# Fitting a nanobody to a gamma-butyrobetaine hydroxylase-like domain

A site built from strand edges and loops poses a double chemical problem: a binder must cover nonpolar side chains while supplying hydrogen bonds to the backbone groups it shields from water. The target here, a gamma-butyrobetaine hydroxylase-like N-terminal domain-containing protein from Burkholderiaceae, presented such a surface.

Target sequence: MTAPTELVLDHAARALTLRWADGGTQRIDYARLRRACPCAACRALRRRGMVVVAPADLTLAGVEPVGYGICVAFGDGHARGIYPWAYLAELRDDGENAPIDASCADV

Starting nanobody (VHH): QVQLQESGGGLVQPGGSLRLSCAASGFTFDDYVMSWVRQAPGEGREWVSVISEALPRPYYVDSVKGRFTIARDNVKNTLYLLMDSLKSDDTAVYYCAKDVLDDDDILKFYWGQGTQVTVSS

A model of the two together, with the target as the first chain:
């Protein structure tokens, strides 16, 4: 719904940190972010009951803001997920099974 | 100092058109992601459209595709939203926004003060 008031990439800890307007903070490991990738291919794997593999030492190749969220490129070469702010907010409360949807770029 | 100032809002009948403008200063305009974001009364903010020189095509939320066009004039440092075929559901305050990931890996957001668009018969 609304953008975070702050988002920080902590590459040493391999996590991102968000601060929300309500003062709440959230920390998401890069590996968890990868497992929760909302792109069409990753959603299809999860619908089939398959686990997206993400090593604990996974790095980010880059992050590009897109207004309503971020597009994330991972060190494993996967760069297909756009993470809307609402989707990121859901990850703080729901564990690892989160839904929906958009791709960052065509492959 | 980053400054964003919207204008061009107003009252319009359904089916009408408006052009919103966002005058930008305090940064190199053509190097940043710029957005139009709207907020209707009692609702959250909705990203309407996003443009960046790094992106091959602008983003539009589904409800405005084919009706709205985002454009950027780098000479005038102005972002535009051309709105056609306006509907009552488009009634909102429209904000110009800029976001950037800085050299310290901190994502920062800048907002204008907004311009009101009212679509009413």
């Amino acid at each position: 719904m609304t953008a975070p008031t702050e988002l920080v990439l902590d590459h040493a800890a391999r996590a991102l940190t968000l601060r929300w307007a309500d003062g709440g903070t959230q920390r998401i490991d890069y590996a968890r972010l990868r497992r929760a990738c909302p792109c069409a291919a990753c959603r299809a794997l999860r619908r089939r009951g398959m686990v997206v593999v993400a090593p604990a030492d996974l790095t980010l190749a880059g992050v590009e803001p897109v207004g309503y969220g971020i597009c994330v490129a991972f060190g494993d070469g996967h760069a297909r997920g756009i993470y809307p702010w609402a989707y990121l907010a859901e990850l703080r409360d729901d564990g690892e099974n989160a839904p929906i949807d958009a791709s960052c770029a065509d492959v | 100092q980053v400054q964003l100032q919207e204008s061009g809002g107003g009252l319009v009948q359904p089916g009408g058109s408006l052009r919103l403008s966002c005058a930008a200063s305090g940064f190199t305009f053509d190097d940043y992601v710029m957005s139009w974001v709207r907020q209707a009364p009692g609702e959250g903010r909705e990203w309407v459209s996003v443009i960046s020189e790094a992106l091959p095509r602008p983003y539009y939320v589904d409800s405005v595709k084919g009706r709205f066009t985002i454009a950027r004039d780098n000479v005038k440092n102005t972002l535009y939203l051309l709105m056609d075929s306006l509907k009552s559901d488009d009634t909102a305050v429209y904000y110009c926004a800029k976001d950037v990931l800085d050299d310290d890996d901190i994502l920062k957001f800048y907002w204008g003060q907004g311009t009101q668009v009212t679509v009413s018969s």

All structures and binding outcomes below were computed, not measured. Residues are numbered sequentially along each chain, without an antibody scheme.

Initially, the binder's CDR3 ran along a target strand, with Asp105 and Leu107 making backbone hydrogen bonds to target Leu9 and Leu7. Binder Leu107, Phe109 and framework Trp47 gathered around target Trp85. The target loop from Val66 to Tyr68 met binder Trp47, Val50, Tyr59 and Asp99. This design served as the first running best.

## V50M/L107Y

With V50M/L107Y, predicted binding was far weaker. Binder Val50 in CDR2 had rested on target Val66 and Gly67, while Leu107 in CDR3 fitted among target Leu7, Pro65 and Trp85. The variant could not be placed reliably. Both replacements were larger, so crowding was a plausible cause, although neither could be blamed alone.

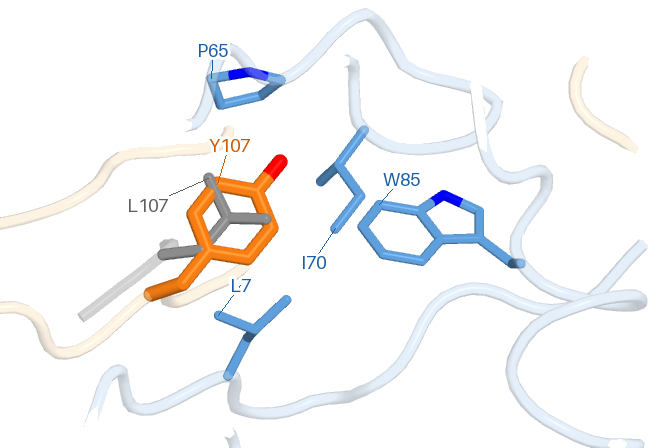
L107Y, with the old side chain in gray, the new one in orange, and target Leu7, Pro65, Ile70 and Trp85 in blue. Only one of the repeated predictions is pictured each time, with dashes for its possible hydrogen bonds; the text goes by what most predictions agree on, which may be fewer bonds.

## D99Y/D105V

The D99Y/D105V variant was greatly inferior by the score. In CDR3, Asp99 had hydrogen-bonded to the backbone of target Gly67, and Asp105 had paired with target Leu9. No dependable complex emerged. Valine retains the backbone groups needed for strand pairing, so the bulky tyrosine beside the target loop was a reasonable, unproven suspect.

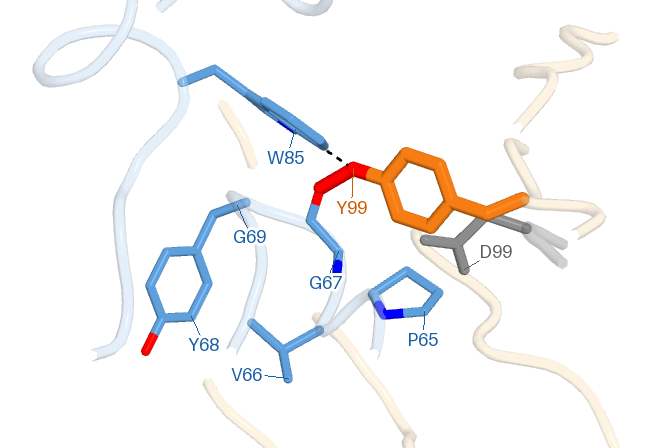
D99Y beside target Pro65, Val66, Gly67, Tyr68 and Trp85.

## V33S/S35M

V33S/S35M left predicted binding essentially unchanged. Both CDR1 residues had only grazed the target. Now Ser33 hydrogen-bonded to target Glu64 and the Pro65 backbone, and Met35 lay against target Gly67. Other packing appeared nearby, but binder Ile106 lost target Val8, and binder Phe109 lost target Pro4 and Trp85. Gains and losses may have cancelled, and the mutations were not kept.

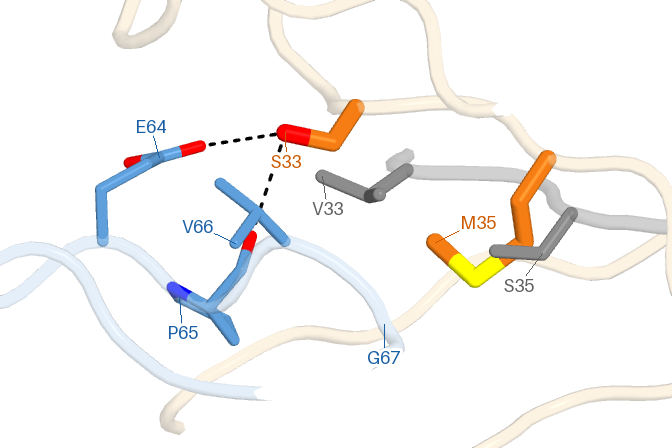
V33S/S35M with target Glu64, Pro65, Val66 and Gly67.

## D105W/L107N

The modelled interaction got much weaker with D105W/L107N. These were the two CDR3 positions that paired with the target strand, and no credible binding arrangement remained. Asparagine is close to leucine in size, but its polar amide probably suited target Leu7, Pro65 and Trp85 poorly. The large tryptophan may also have interfered.

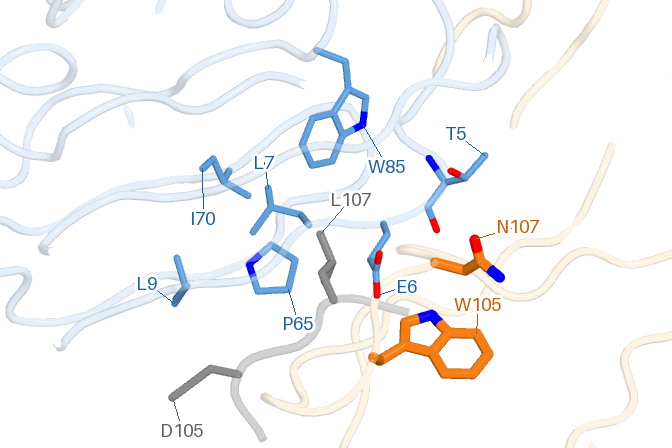
D105W/L107N laid onto the earlier design's pose, near target Leu7, Leu9, Pro65 and Trp85.

## V33G/A54L

V33G/A54L was predicted to bind about as well as the running best. In CDR2, Leu54 packed against target Glu64 and Val66, where alanine had merely brushed Glu64, while Gly33 gave up valine's faint contacts. Binder Trp47 and Phe109 both lost target Trp85, which perhaps offset the added packing. The starting design remained the running best.

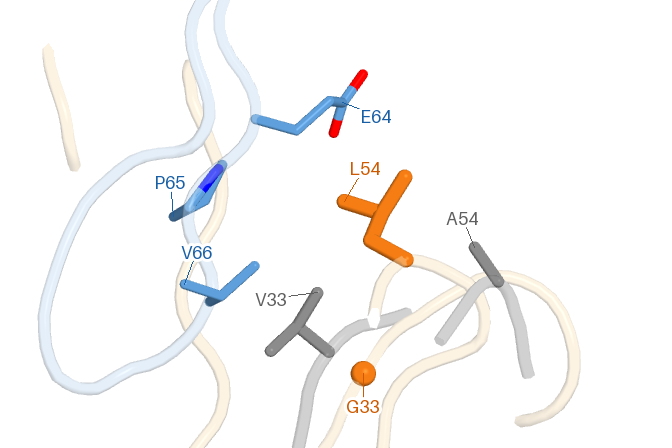
V33G/A54L, with the old binder laid onto the new pose, beside target Glu64, Pro65 and Val66.

## E53R/D99S

With E53R/D99S, predicted binding was stronger. Binder Glu53 in CDR2 had made no lasting contact, whereas Arg53 formed a salt bridge with target Glu64. Ser99 lost aspartate's hydrogen bond to target Gly67 and only skimmed the loop, but binder Ser52 gained one to the backbone of target Pro65. Replacing a like charge with an opposite one offered the simplest explanation, although the mutations were not tested separately. Both were carried into the new running best.

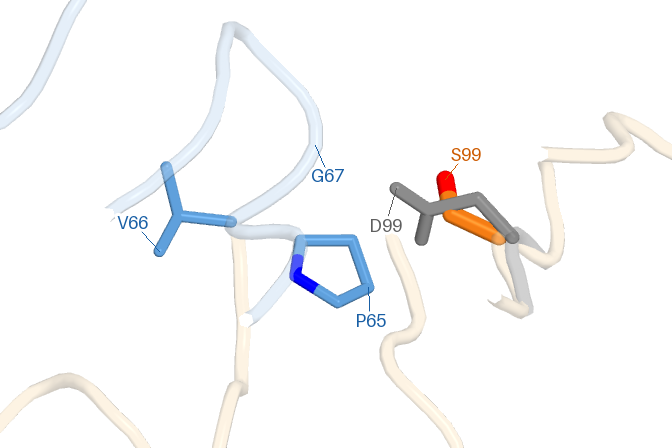
D99S beside target Pro65, Val66 and Gly67.

## V50M/F109L

V50M/F109L was predicted to bind far worse than the new running best. Binder Val50 had contacted target Val66 and Gly67, and the Phe109 ring in CDR3 had covered target Ala3, Pro4 and Trp85. The variant had no trustworthy placement. V50M had now appeared in two poor variants, hinting at limited room, but the loss of aromatic surface could also have explained this result.

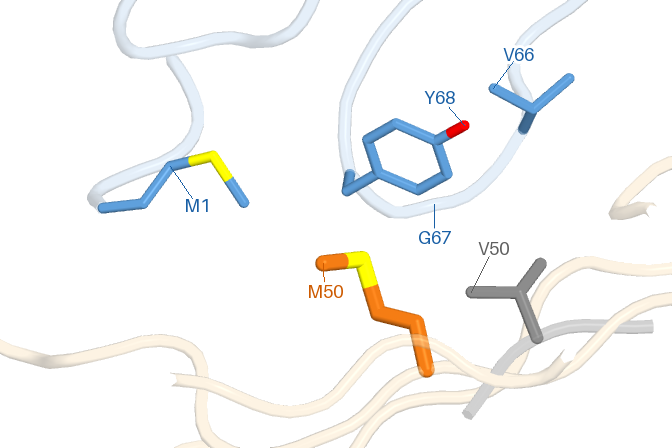
V50M with target Met1, Val66, Gly67 and Tyr68.

## Y59L/D105W

Y59L/D105W sharply reduced predicted binding. Binder Tyr59 in CDR2 had lain against target Tyr68. In the running best, binder Asp105 hydrogen-bonded to target His11 as well as pairing with Leu9. The new geometry was too uncertain to read, but losing either the contact between aromatic rings or the small polar partner for histidine could have been costly.

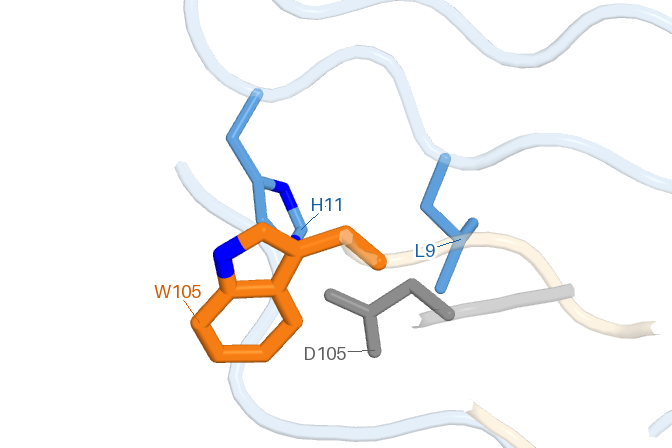
D105W next to target Leu9 and His11.

## L107M/F109V

By the score, L107M/F109V was far inferior. The binder's leucine and phenylalanine had both touched target Trp85, and without them no well-defined complex was found. Methionine and valine are also nonpolar, but the first is more flexible than leucine and the second much smaller than phenylalanine. This patch therefore seemed to require a particular shape in addition to hydrophobicity.

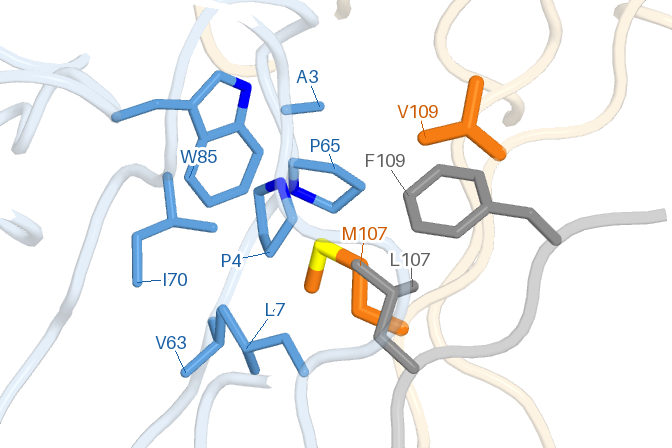
L107M/F109V among target Ala3, Pro4, Leu7, Pro65 and Trp85.

## V33Y/S52F

After V33Y/S52F, the modelled interaction got much weaker. In the running best, binder Val33 sat against target Pro65 and Val66, while binder Ser52 hydrogen-bonded to the Pro65 backbone. The variant found no convincing position. Phenylalanine lacks serine's hydroxyl, and two added rings probably overfilled the space beside this target segment.

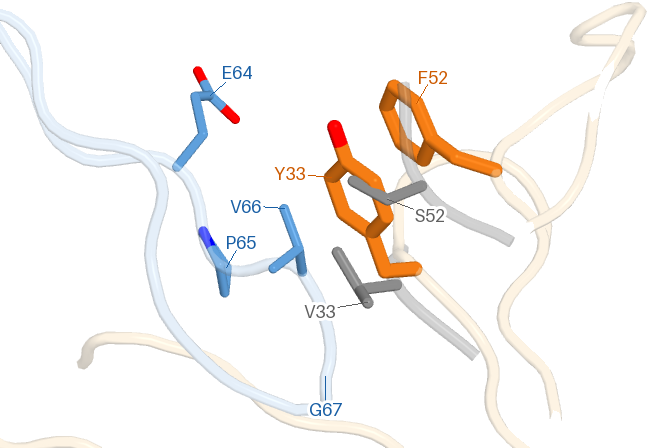
V33Y/S52F laid onto the earlier design's pose, with target Glu64 through Gly67.

## I106T/F109E

Predicted binding was reduced by I106T/F109E. In CDR3, Ile106 had packed against target Val8, but Thr106 only brushed Leu7 and Val8. Binder Glu109 kept slight contact with target Ala3 and Gly67, replacing the ring's packing on Ala3, Pro4 and Trp85. Both mutations put polar groups opposite nonpolar surface, and the lost burial probably accounted for the decline.

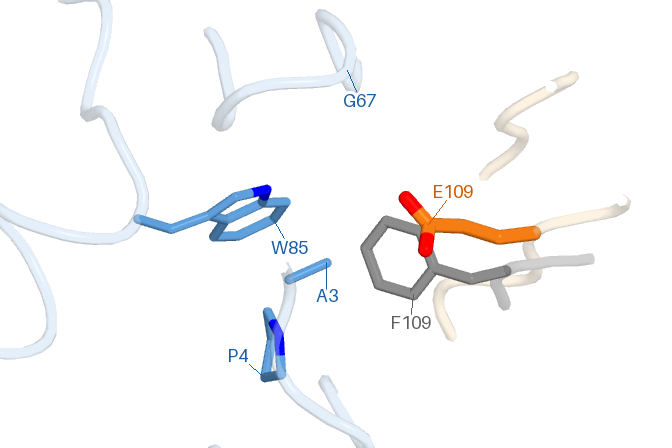
F109E with target Ala3, Pro4, Gly67 and Trp85.

## R53N/Y59L

The R53N/Y59L variant was predicted to bind much worse. It removed two CDR2 features, the positive charge paired with target Glu64 and the ring against target Tyr68, and its orientation on the target was unresolved. Both variants containing Y59L fared badly, suggesting a role for the tyrosine, though each carried a second mutation.

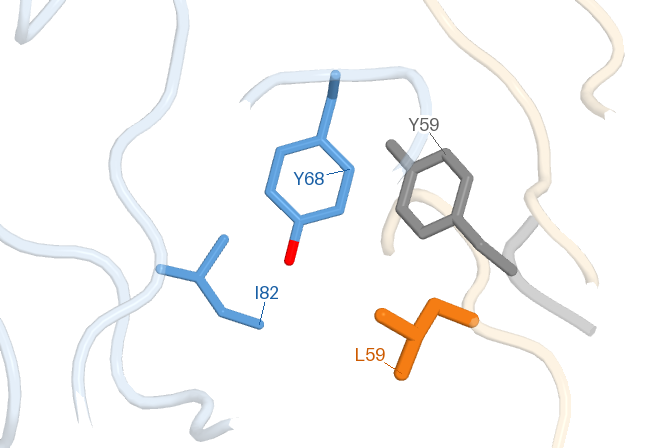
Y59L near target Tyr68 and Ile82.

## V50W/S99Y

For V50W/S99Y, predicted binding was far weaker. Binder Val50 had packed against target Val66 and Gly67, with Ser99 lightly touching Pro65 and Gly67. No reliable structure showed where the new rings went. Because glycine lets a partner approach the backbone closely, too little room was a likely explanation, consistent with every enlargement tried at binder positions 50 and 99.

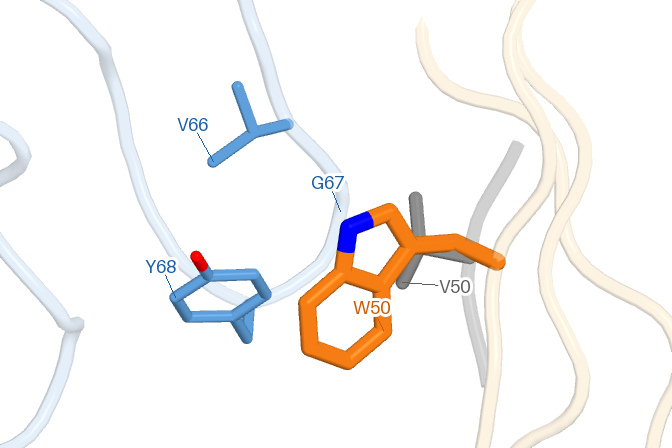
V50W laid onto the earlier design's pose, beside target Val66, Gly67 and Tyr68.

## R53Y/D105I

R53Y/D105I was inferior by the score. Binder Tyr53 hydrogen-bonded to and packed against target Glu64, but could not supply a salt bridge. Binder Ile105 kept the backbone bond to target Leu9 while losing the packing there and the bond to His11. The hydrogen bond from binder Ser52 to target Pro65 also disappeared. Strand pairing thus survived a side-chain change, and the lost polar contacts were a likely cost.

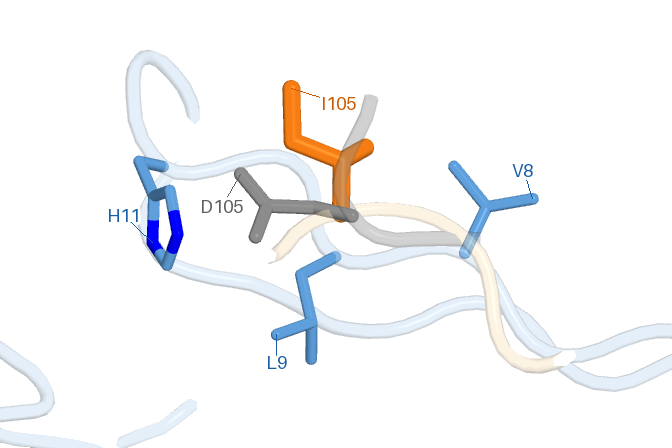
D105I alongside target Val8, Leu9 and His11.

## L101F/D104S

The modelled interaction got stronger with L101F/D104S. In CDR3 of the running best, Leu101 had reached only target Val63, whereas Phe101 spread across Leu7, Leu9, Val63, Pro65 and Ile70. Binder position 104 made no persistent contact as either residue. The broad ring probably filled a nonpolar patch that leucine had left partly uncovered, although removing the aspartate's charge may have contributed. This variant became the running best.

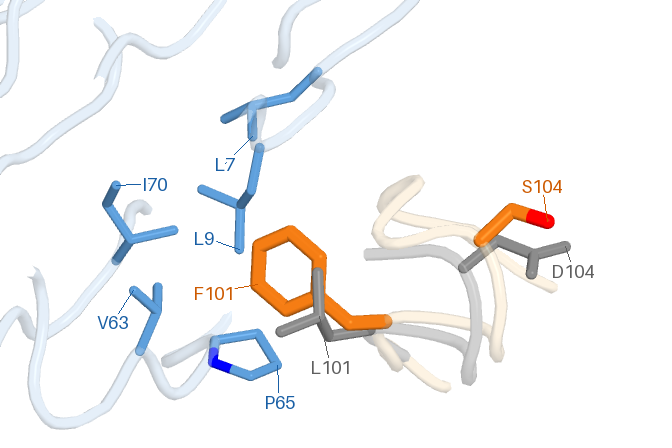
L101F/D104S with target Leu7, Leu9, Val63, Pro65 and Ile70.

## Y32S/V33A

Y32S/V33A improved predicted binding. In CDR1, neither Tyr32 nor Ser32 steadily touched the target, and Ala33 kept valine's contact with target Pro65 but not Val66. Binder Val50 lost target Gly67, and a backbone bond between framework Arg45 and target Met1 vanished. These losses did not explain the improvement. Both mutations were retained.

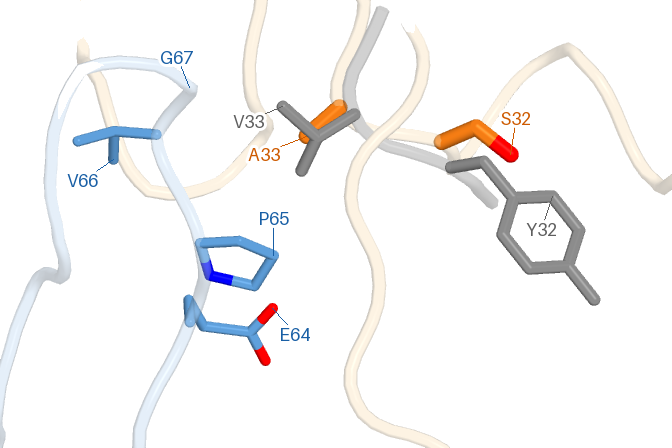
Y32S/V33A beside target Glu64, Pro65, Val66 and Gly67.

## Y32S/V33A/E53R/D99S/L101F/D104S

The overall best design combined these mutations. It was predicted to bind far better than the starting nanobody, with moderate confidence in the modelled interface.

Final sequence: QVQLQESGGGLVQPGGSLRLSCAASGFTFDDSAMSWVRQAPGEGREWVSVISRALPRPYYVDSVKGRFTIARDNVKNTLYLLMDSLKSDDTAVYYCAKSVFDDSDILKFYWGQGTQVTVSS

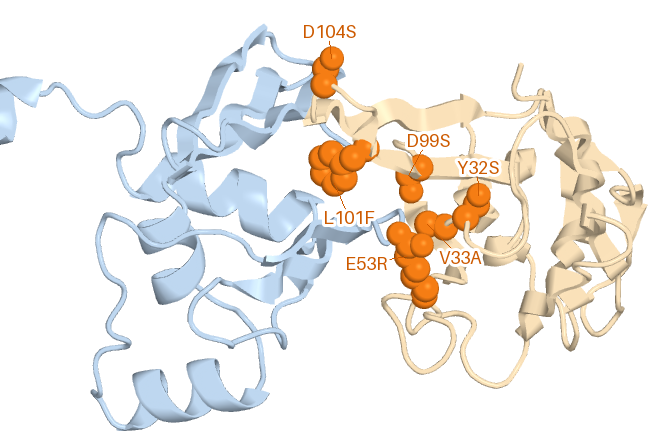
The whole final complex, with the target in pale blue, the binder in pale orange and the side chains that differ from the start as orange spheres.

## What this target wants from a binder

The predictions favor a CDR3 that pairs its backbone with target Leu7 and Leu9 and covers the neighboring nonpolar surface. Binder Phe101 supplies a ring for the patch around target Val63 and Ile70, Ile106 covers target Val8, and Leu107 and Phe109 meet target Trp85. Aspartate is preferred at binder position 105, where every variant with a hydrophobic replacement fared worse.

Along target Glu64 to Tyr68, they favor a positive side chain at binder position 53 facing Glu64, a small hydrogen-bonding residue at 52, and an aromatic ring at 59 against Tyr68. Binder positions 33, 50 and 99 appear best kept compact.

The changes to avoid are added bulk beside the target's Gly67 loop and polar or reshaped side chains around Trp85. Because mutations always came in pairs, each of these single-position preferences remains an inference.